# Fitting a nanobody to a bacterial thermonuclease family protein

The surface this nanobody covers is a stretch of helix and neighbouring loops on a bacterial thermonuclease family protein, where hydrophobic side chains lie among polar and charged ones. Every complex described here is a model, and every outcome is computed from such models rather than measured.

Target sequence: MDEFLYHYEARLVSVYDGDTIRVDLSLGFNIWQLNKPIRLYGIDTPELRGVEREQGLVVRDIVEQRLRQADRLIIETHKDSTGKYGRLLGTVHYRVAEQWHNLNQELLDEGLAAAYLE

Starting nanobody: QVQLVETGGGLVQAGGSLRLSCAASGSTSSLIFMGWFRQAPGKEREFVATIELRKGIPYYADSVKGRFTISRDNGKNMVYLQMHSLKPEDTAIYYCAAAEYDRAIGAMRFKYWGQGTQVTVSS

In silico complex, binder last:
Amino acid sequence: MDEFLYHYEARLVSVYDGDTIRVDLSLGFNIWQLNKPIRLYGIDTPELRGVEREQGLVVRDIVEQRLRQADRLIIETHKDSTGKYGRLLGTVHYRVAEQWHNLNQELLDEGLAAAYLE
Amino acid sequence: QVQLVETGGGLVQAGGSLRLSCAASGSTSSLIFMGWFRQAPGKEREFVATIELRKGIPYYADSVKGRFTISRDNGKNMVYLQMHSLKPEDTAIYYCAAAEYDRAIGAMRFKYWGQGTQVTVSS
Repeated sequence: MDEFLYHYEARLVSVYDGDTIRVDLSLGFNIWQLNKPIRLYGIDTPELRGVEREQGLVVRDIVEQRLRQADRLIIETHKDSTGKYGRLLGTVHYRVAEQWHNLNQELLDEGLAAAYLE
Repeated sequence: QVQLVETGGGLVQAGGSLRLSCAASGSTSSLIFMGWFRQAPGKEREFVATIELRKGIPYYADSVKGRFTISRDNGKNMVYLQMHSLKPEDTAIYYCAAAEYDRAIGAMRFKYWGQGTQVTVSS
């Protein structure tokens, strides 16, 4: 009975790193939660410090470029709704040229993120 | 093994243009990204531009968008950085770098780096 997934229209505010973004979330009825941190569910991108820094910088800028080009964003929230530090866990869907893309899956498929087991 | 060699650095006046080239040799079929990083004196190395090699999709740091263009040879062993509207803050050593999948981390890693080429933009 675990078939209810919540999808929320969003606007990009900022990209912190390859697997953490901030968005304004639409709750419907013209109500918005502003500047909400979203952790990309199921993946781990390189850190912005230390030995992974160069990869992290590239992945962050790839994420930003793709999401800034989108005319629509939808956050599919995971039903276990909190990650570490209270962020919403989500799958980020973005639309470019009338086609929808799953950002989480793209990052995995392209070797830009590792699978996060948990 | 992959070896990367940069060419095309030099001294240029502000507002000028310069084209960097990077030749890759060795076992290049495993590469998935090639690109450019730069490091100015006293600063950390920063991302400039990269190109995904299979589809040719370019990505740029915000500081260079609209001024720099990364491209590749159809043979996939050469990558170019065309720099226009150069500013004194673009002065740095520019490094070519290439990434392949790293099984140990389950993601790509920039494993191969050139020696760097100096770009100096005078006012």

Numbering runs sequentially along each chain, without an antibody scheme. Each round makes its swaps on the template, the best design so far.

## Round 1: G106L

Q: What happens when the binder's CDR3 takes the swap G106L?

A: It ranks far worse. G106 only grazes target A113 and A114, and with leucine the binder cannot be placed reliably. The loop may need glycine's small size or flexibility.

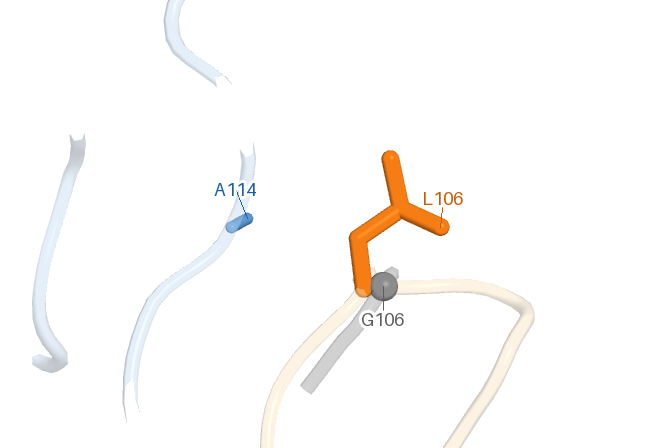
G106L overlaid on the template's pose near target A114, with the old residue gray, the new one orange and the target blue. In every panel, a dashed line is a polar contact in that particular model; the text goes by what most predictions agree on, which may be fewer bonds.

## Round 2: M108Q

Q: How does M108Q, also in CDR3, fare?

A: The calculation strongly disfavors it. M108 lies against target Q55, V58, G111 and L112, with a backbone hydrogen bond to G111. Glutamine yields no dependable model, plausibly because its polar amide suits this greasy patch poorly.

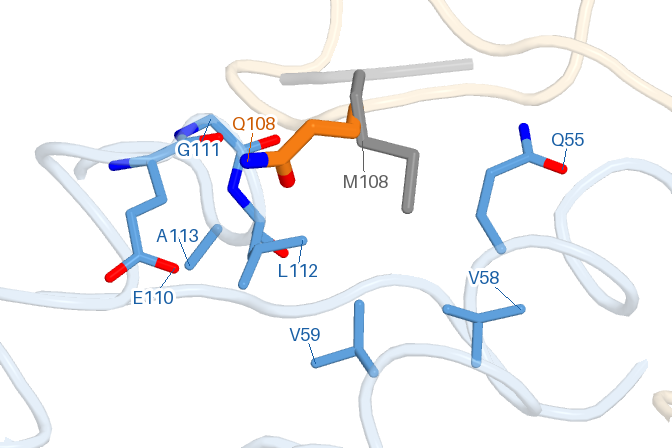
M108Q overlaid on the template's pose among target Q55, V58, G111 and L112.

## Round 3: A107S

Q: What does adding a hydroxyl to CDR3 with A107S do?

A: It ranks better and becomes the template. Serine touches target A113 just as alanine does. Nearby, binder F110 gains contact with target E54 and a backbone hydrogen bond to Q55, while binder M108 loses its packing against target G111. The benefit may come from the loop settling differently.

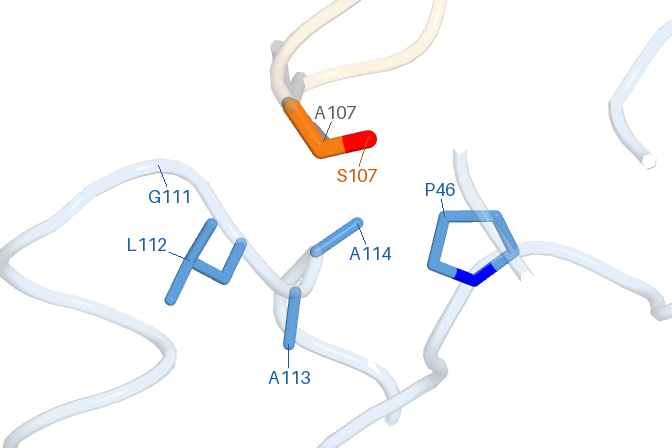
A107S beside target P46, G111 and A113.

## Round 4: Y59V

Q: Where does the CDR2 swap Y59V rank?

A: Far below the template. Y59 rests against target I62 and Q65 and hydrogen-bonds to R66. The valine variant's placement is uncertain; its short side chain probably cannot span that stretch of helix.

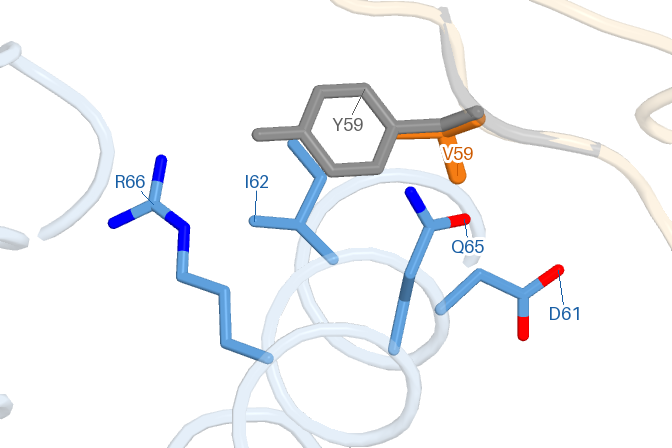
Y59V overlaid on the template's pose by target I62, Q65 and R66.

## Round 5: F110I

Q: What comes of F110I, trading a CDR3 ring for a branched chain?

A: A large predicted loss. Binder F110 covers target E54, Q55 and V58, whereas isoleucine leaves the complex poorly defined. Hydrophobicity alone seems insufficient here.

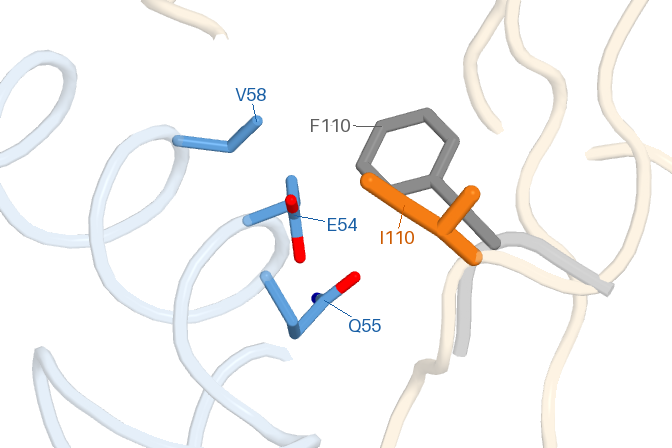
F110I with target E54, Q55 and V58.

## Round 6: F33W and F110N

Q: How do F33W in CDR1 and F110N in CDR3 perform together?

A: They score far below the template. Binder F33 meets target I62 and L112, and binder F110 lies along the helix, but the variant has no trustworthy arrangement. Enlarging one ring or removing the other could be responsible.

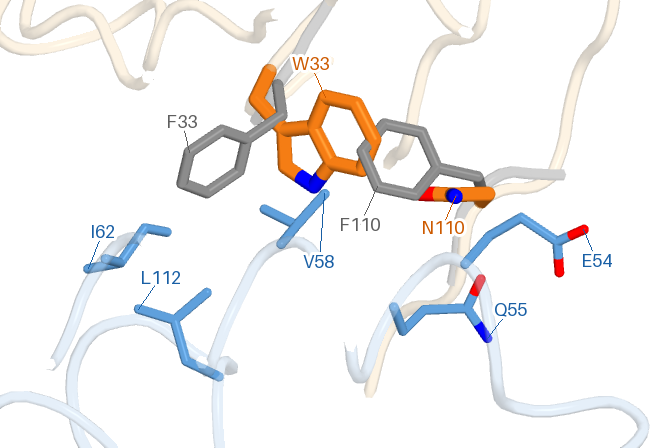
F33W and F110N overlaid on the template's pose near target E54, Q55, V58, I62 and L112.

## Round 7: S107I and F110W

Q: What about pairing S107I with F110W in CDR3?

A: The pair ranks far worse. In the template, these positions touch target A113 and the helix around Q55, respectively. With both enlarged, the binder cannot be confidently positioned. Crowding is possible, though this round isolates neither swap.

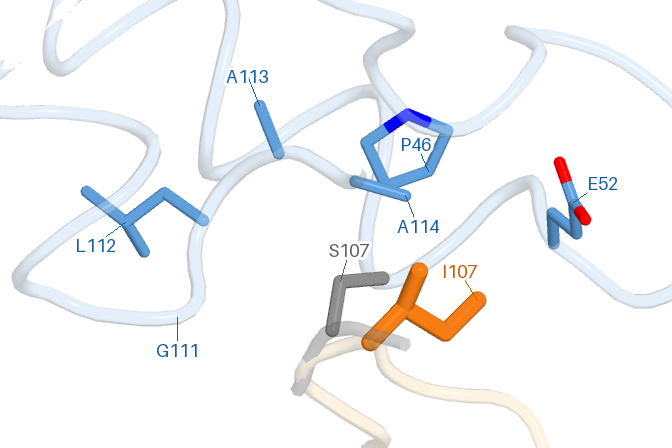
S107I overlaid on the template's pose near target P46 and A113.

## Round 8: E52D and M108F

Q: How does the calculation treat E52D in CDR2 with M108F in CDR3?

A: It favors them, and both enter the template. F108 keeps methionine's contacts and also reaches target V59, suggesting a fuller hydrophobic fit, although binder S107 loses its packing against target A113.

Binder E52 has no steady partner, while D52 sits near the similarly negative target E110. That glutamate gains a salt bridge from binder K55 and a hydrogen bond to its backbone from binder R54, though K55 also nears the positive target R66. Neither swap can take sole credit.

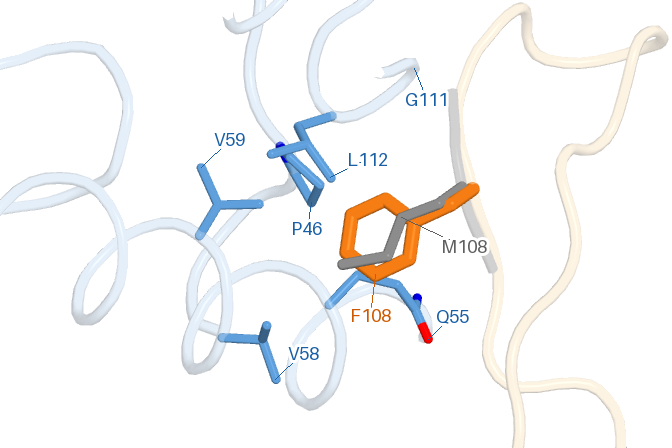
M108F among target Q55, V58, V59 and L112.

## Round 9: F108W

Q: What follows from enlarging that ring with F108W?

A: The design ranks worse. Tryptophan still touches target Q55, V58, V59 and L112, but its hydrogen bond to G111 is no longer backbone to backbone. Binder Y101 and S107 also lose their template contacts with target G111, so the bulk may displace the loop.

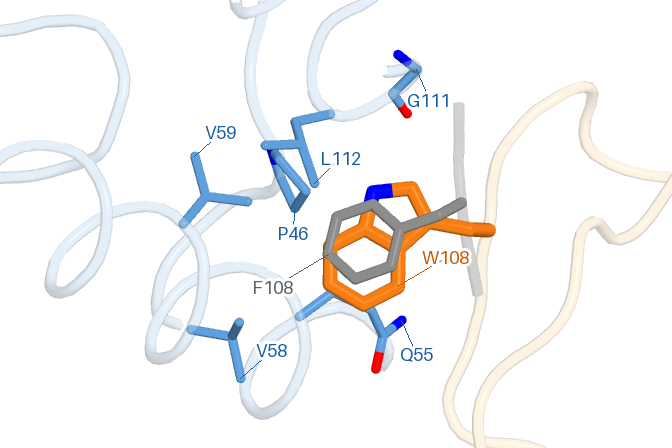
F108W with target V58, V59, G111 and L112.

## Round 10: F108H

Q: And histidine at the same position, F108H?

A: It is heavily disfavored. Phenylalanine's seat against target V58, V59 and L112 gives way to an unresolved complex. As with glutamine, polarity is a likely cause.

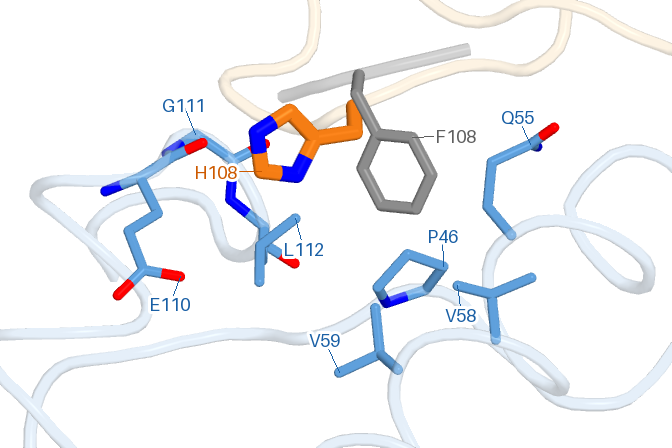
F108H overlaid on the template's pose by target V58, V59 and L112.

## Round 11: G106L

Q: How does G106L fare on the current template?

A: Again it scores far lower. Leucine, like glycine, only skims target A113 and A114, but the binder shifts. Hydrogen bonds from binder R54 to target E110 and from binder F110 to target Q55 disappear, suggesting that glycine matters through loop shape.

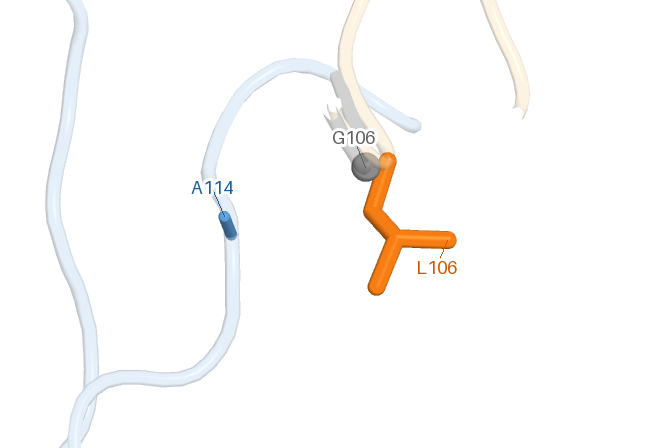
G106L next to target A114.

## Round 12: S107M

Q: What does a longer CDR3 side chain, S107M, bring?

A: A predicted gain, and the swap is carried forward. Serine's hydrogen bond to the backbone of target G111 is exchanged for packing against P46 and A113. Flexible, unbranched methionine apparently reaches nonpolar surface that serine cannot.

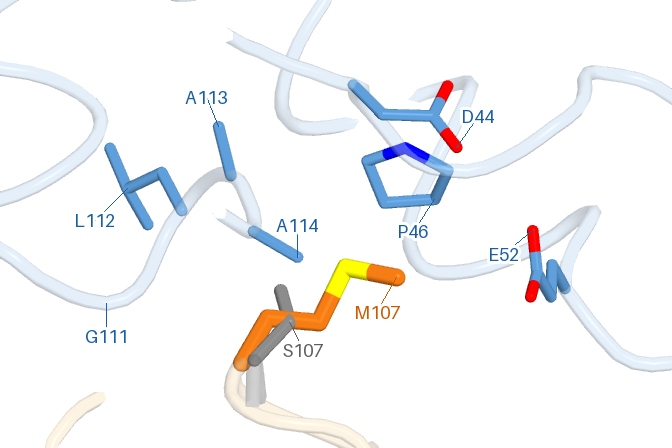
S107M with target P46, G111 and A113.

## Round 13: F110W

Q: How does F110W rank on its own?

A: Below the template. Tryptophan still covers target E54, Q55 and V58, but a hydrogen bond to the backbone of E54 replaces the one to Q55. The larger ring may sit less comfortably on the helix.

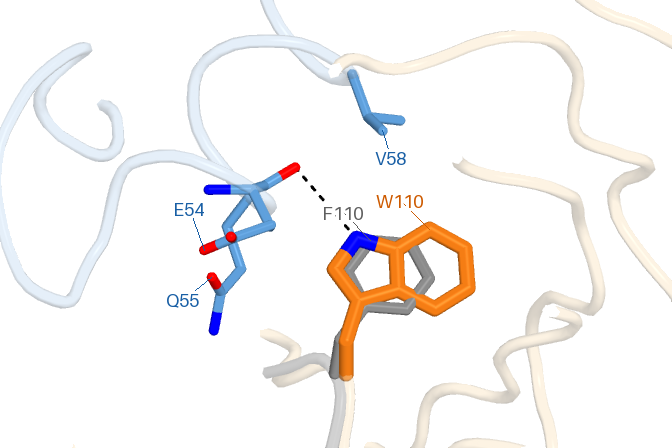
F110W beside target E54, Q55 and V58.

## Round 14: P58A

Q: What is the effect of P58A in CDR2?

A: It ranks about level, and the template keeps proline. Either residue hydrogen-bonds to target Q65 through its backbone, which may explain the tolerance. Binder K55 gains packing against target E110 without evident benefit.

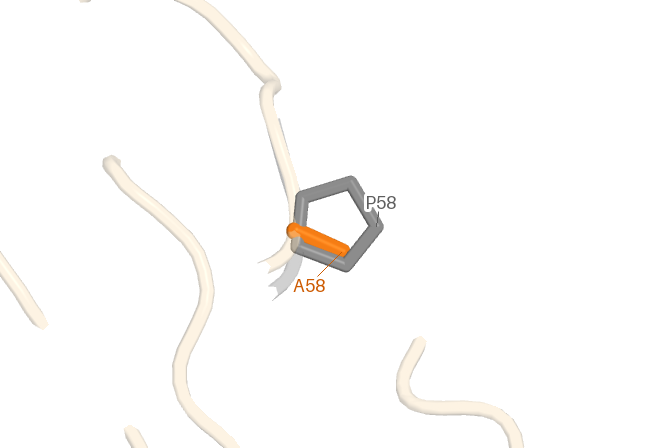
P58A, with no target residue near enough to draw.

## Round 15: F110R

Q: What happens when F110R puts a positive charge in CDR3?

A: The predicted loss is large. Phenylalanine lies over target E54, Q55 and V58, while arginine gives no reliable complex. Even with acidic E54 nearby, charge seems a poor substitute for the ring.

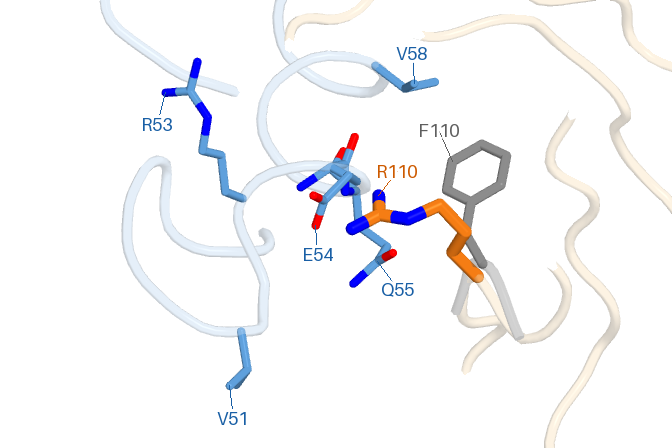
F110R overlaid on the template's pose near target R53, E54, Q55 and V58.

## Round 16: I105L

Q: How does the CDR3 swap I105L compare?

A: The ranking is essentially unchanged, so isoleucine stays. Both isomers merely brush target A114, so their branching probably matters little.

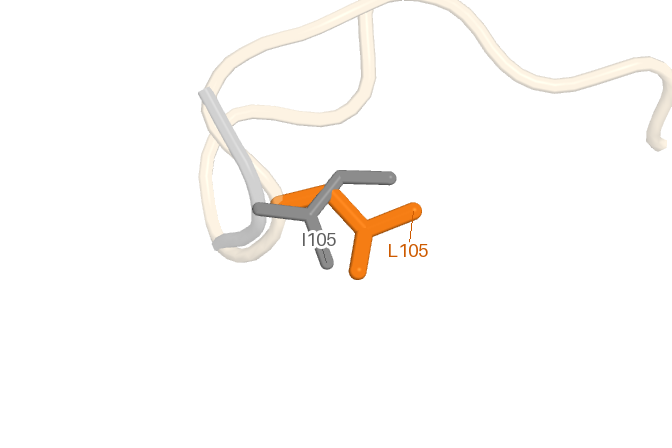
I105L, with no target residue within drawing distance.

## The resulting design

The best design comes from round 12. It carries E52D, A107M and M108F relative to the start, ranks far better than that design, and has a confidently modelled interface.

Final sequence: QVQLVETGGGLVQAGGSLRLSCAASGSTSSLIFMGWFRQAPGKEREFVATIDLRKGIPYYADSVKGRFTISRDNGKNMVYLQMHSLKPEDTAIYYCAAAEYDRAIGMFRFKYWGQGTQVTVSS

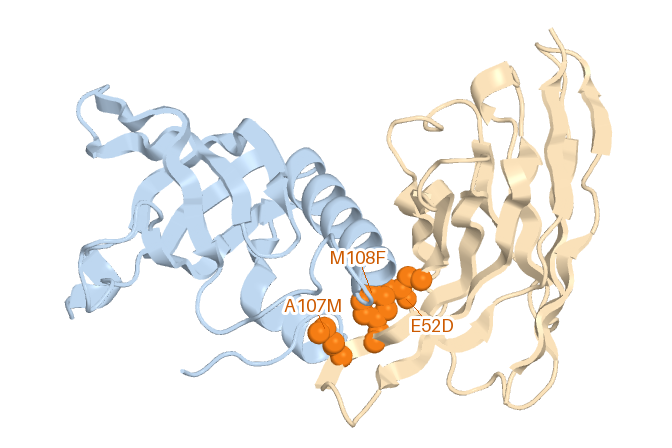
The final complex, with the target pale blue, the binder pale orange and the side chains changed by E52D, A107M and M108F as orange spheres.

## What this target wants from a binder

The predictions favor well-fitted hydrophobic side chains in CDR3: phenylalanine at 108 against target V58, V59 and L112, phenylalanine at 110 along target E54, Q55 and V58, and methionine at 107 reaching target P46 and A113. In CDR2, they prefer tyrosine to valine at 59, beside target I62 and Q65.

Binder F33 and framework F37, F47 and W113 extend the modelled aromatic surface, while salt bridges link binder E44 to target R53 and binder K55 to target E110. Their individual contributions, like that of binder D52, are untested.

Conservative swaps at binder 58 and 105 appear tolerated. The calculation disfavors leucine in place of G106, polar residues or tryptophan at 108 and 110, and isoleucine at 110.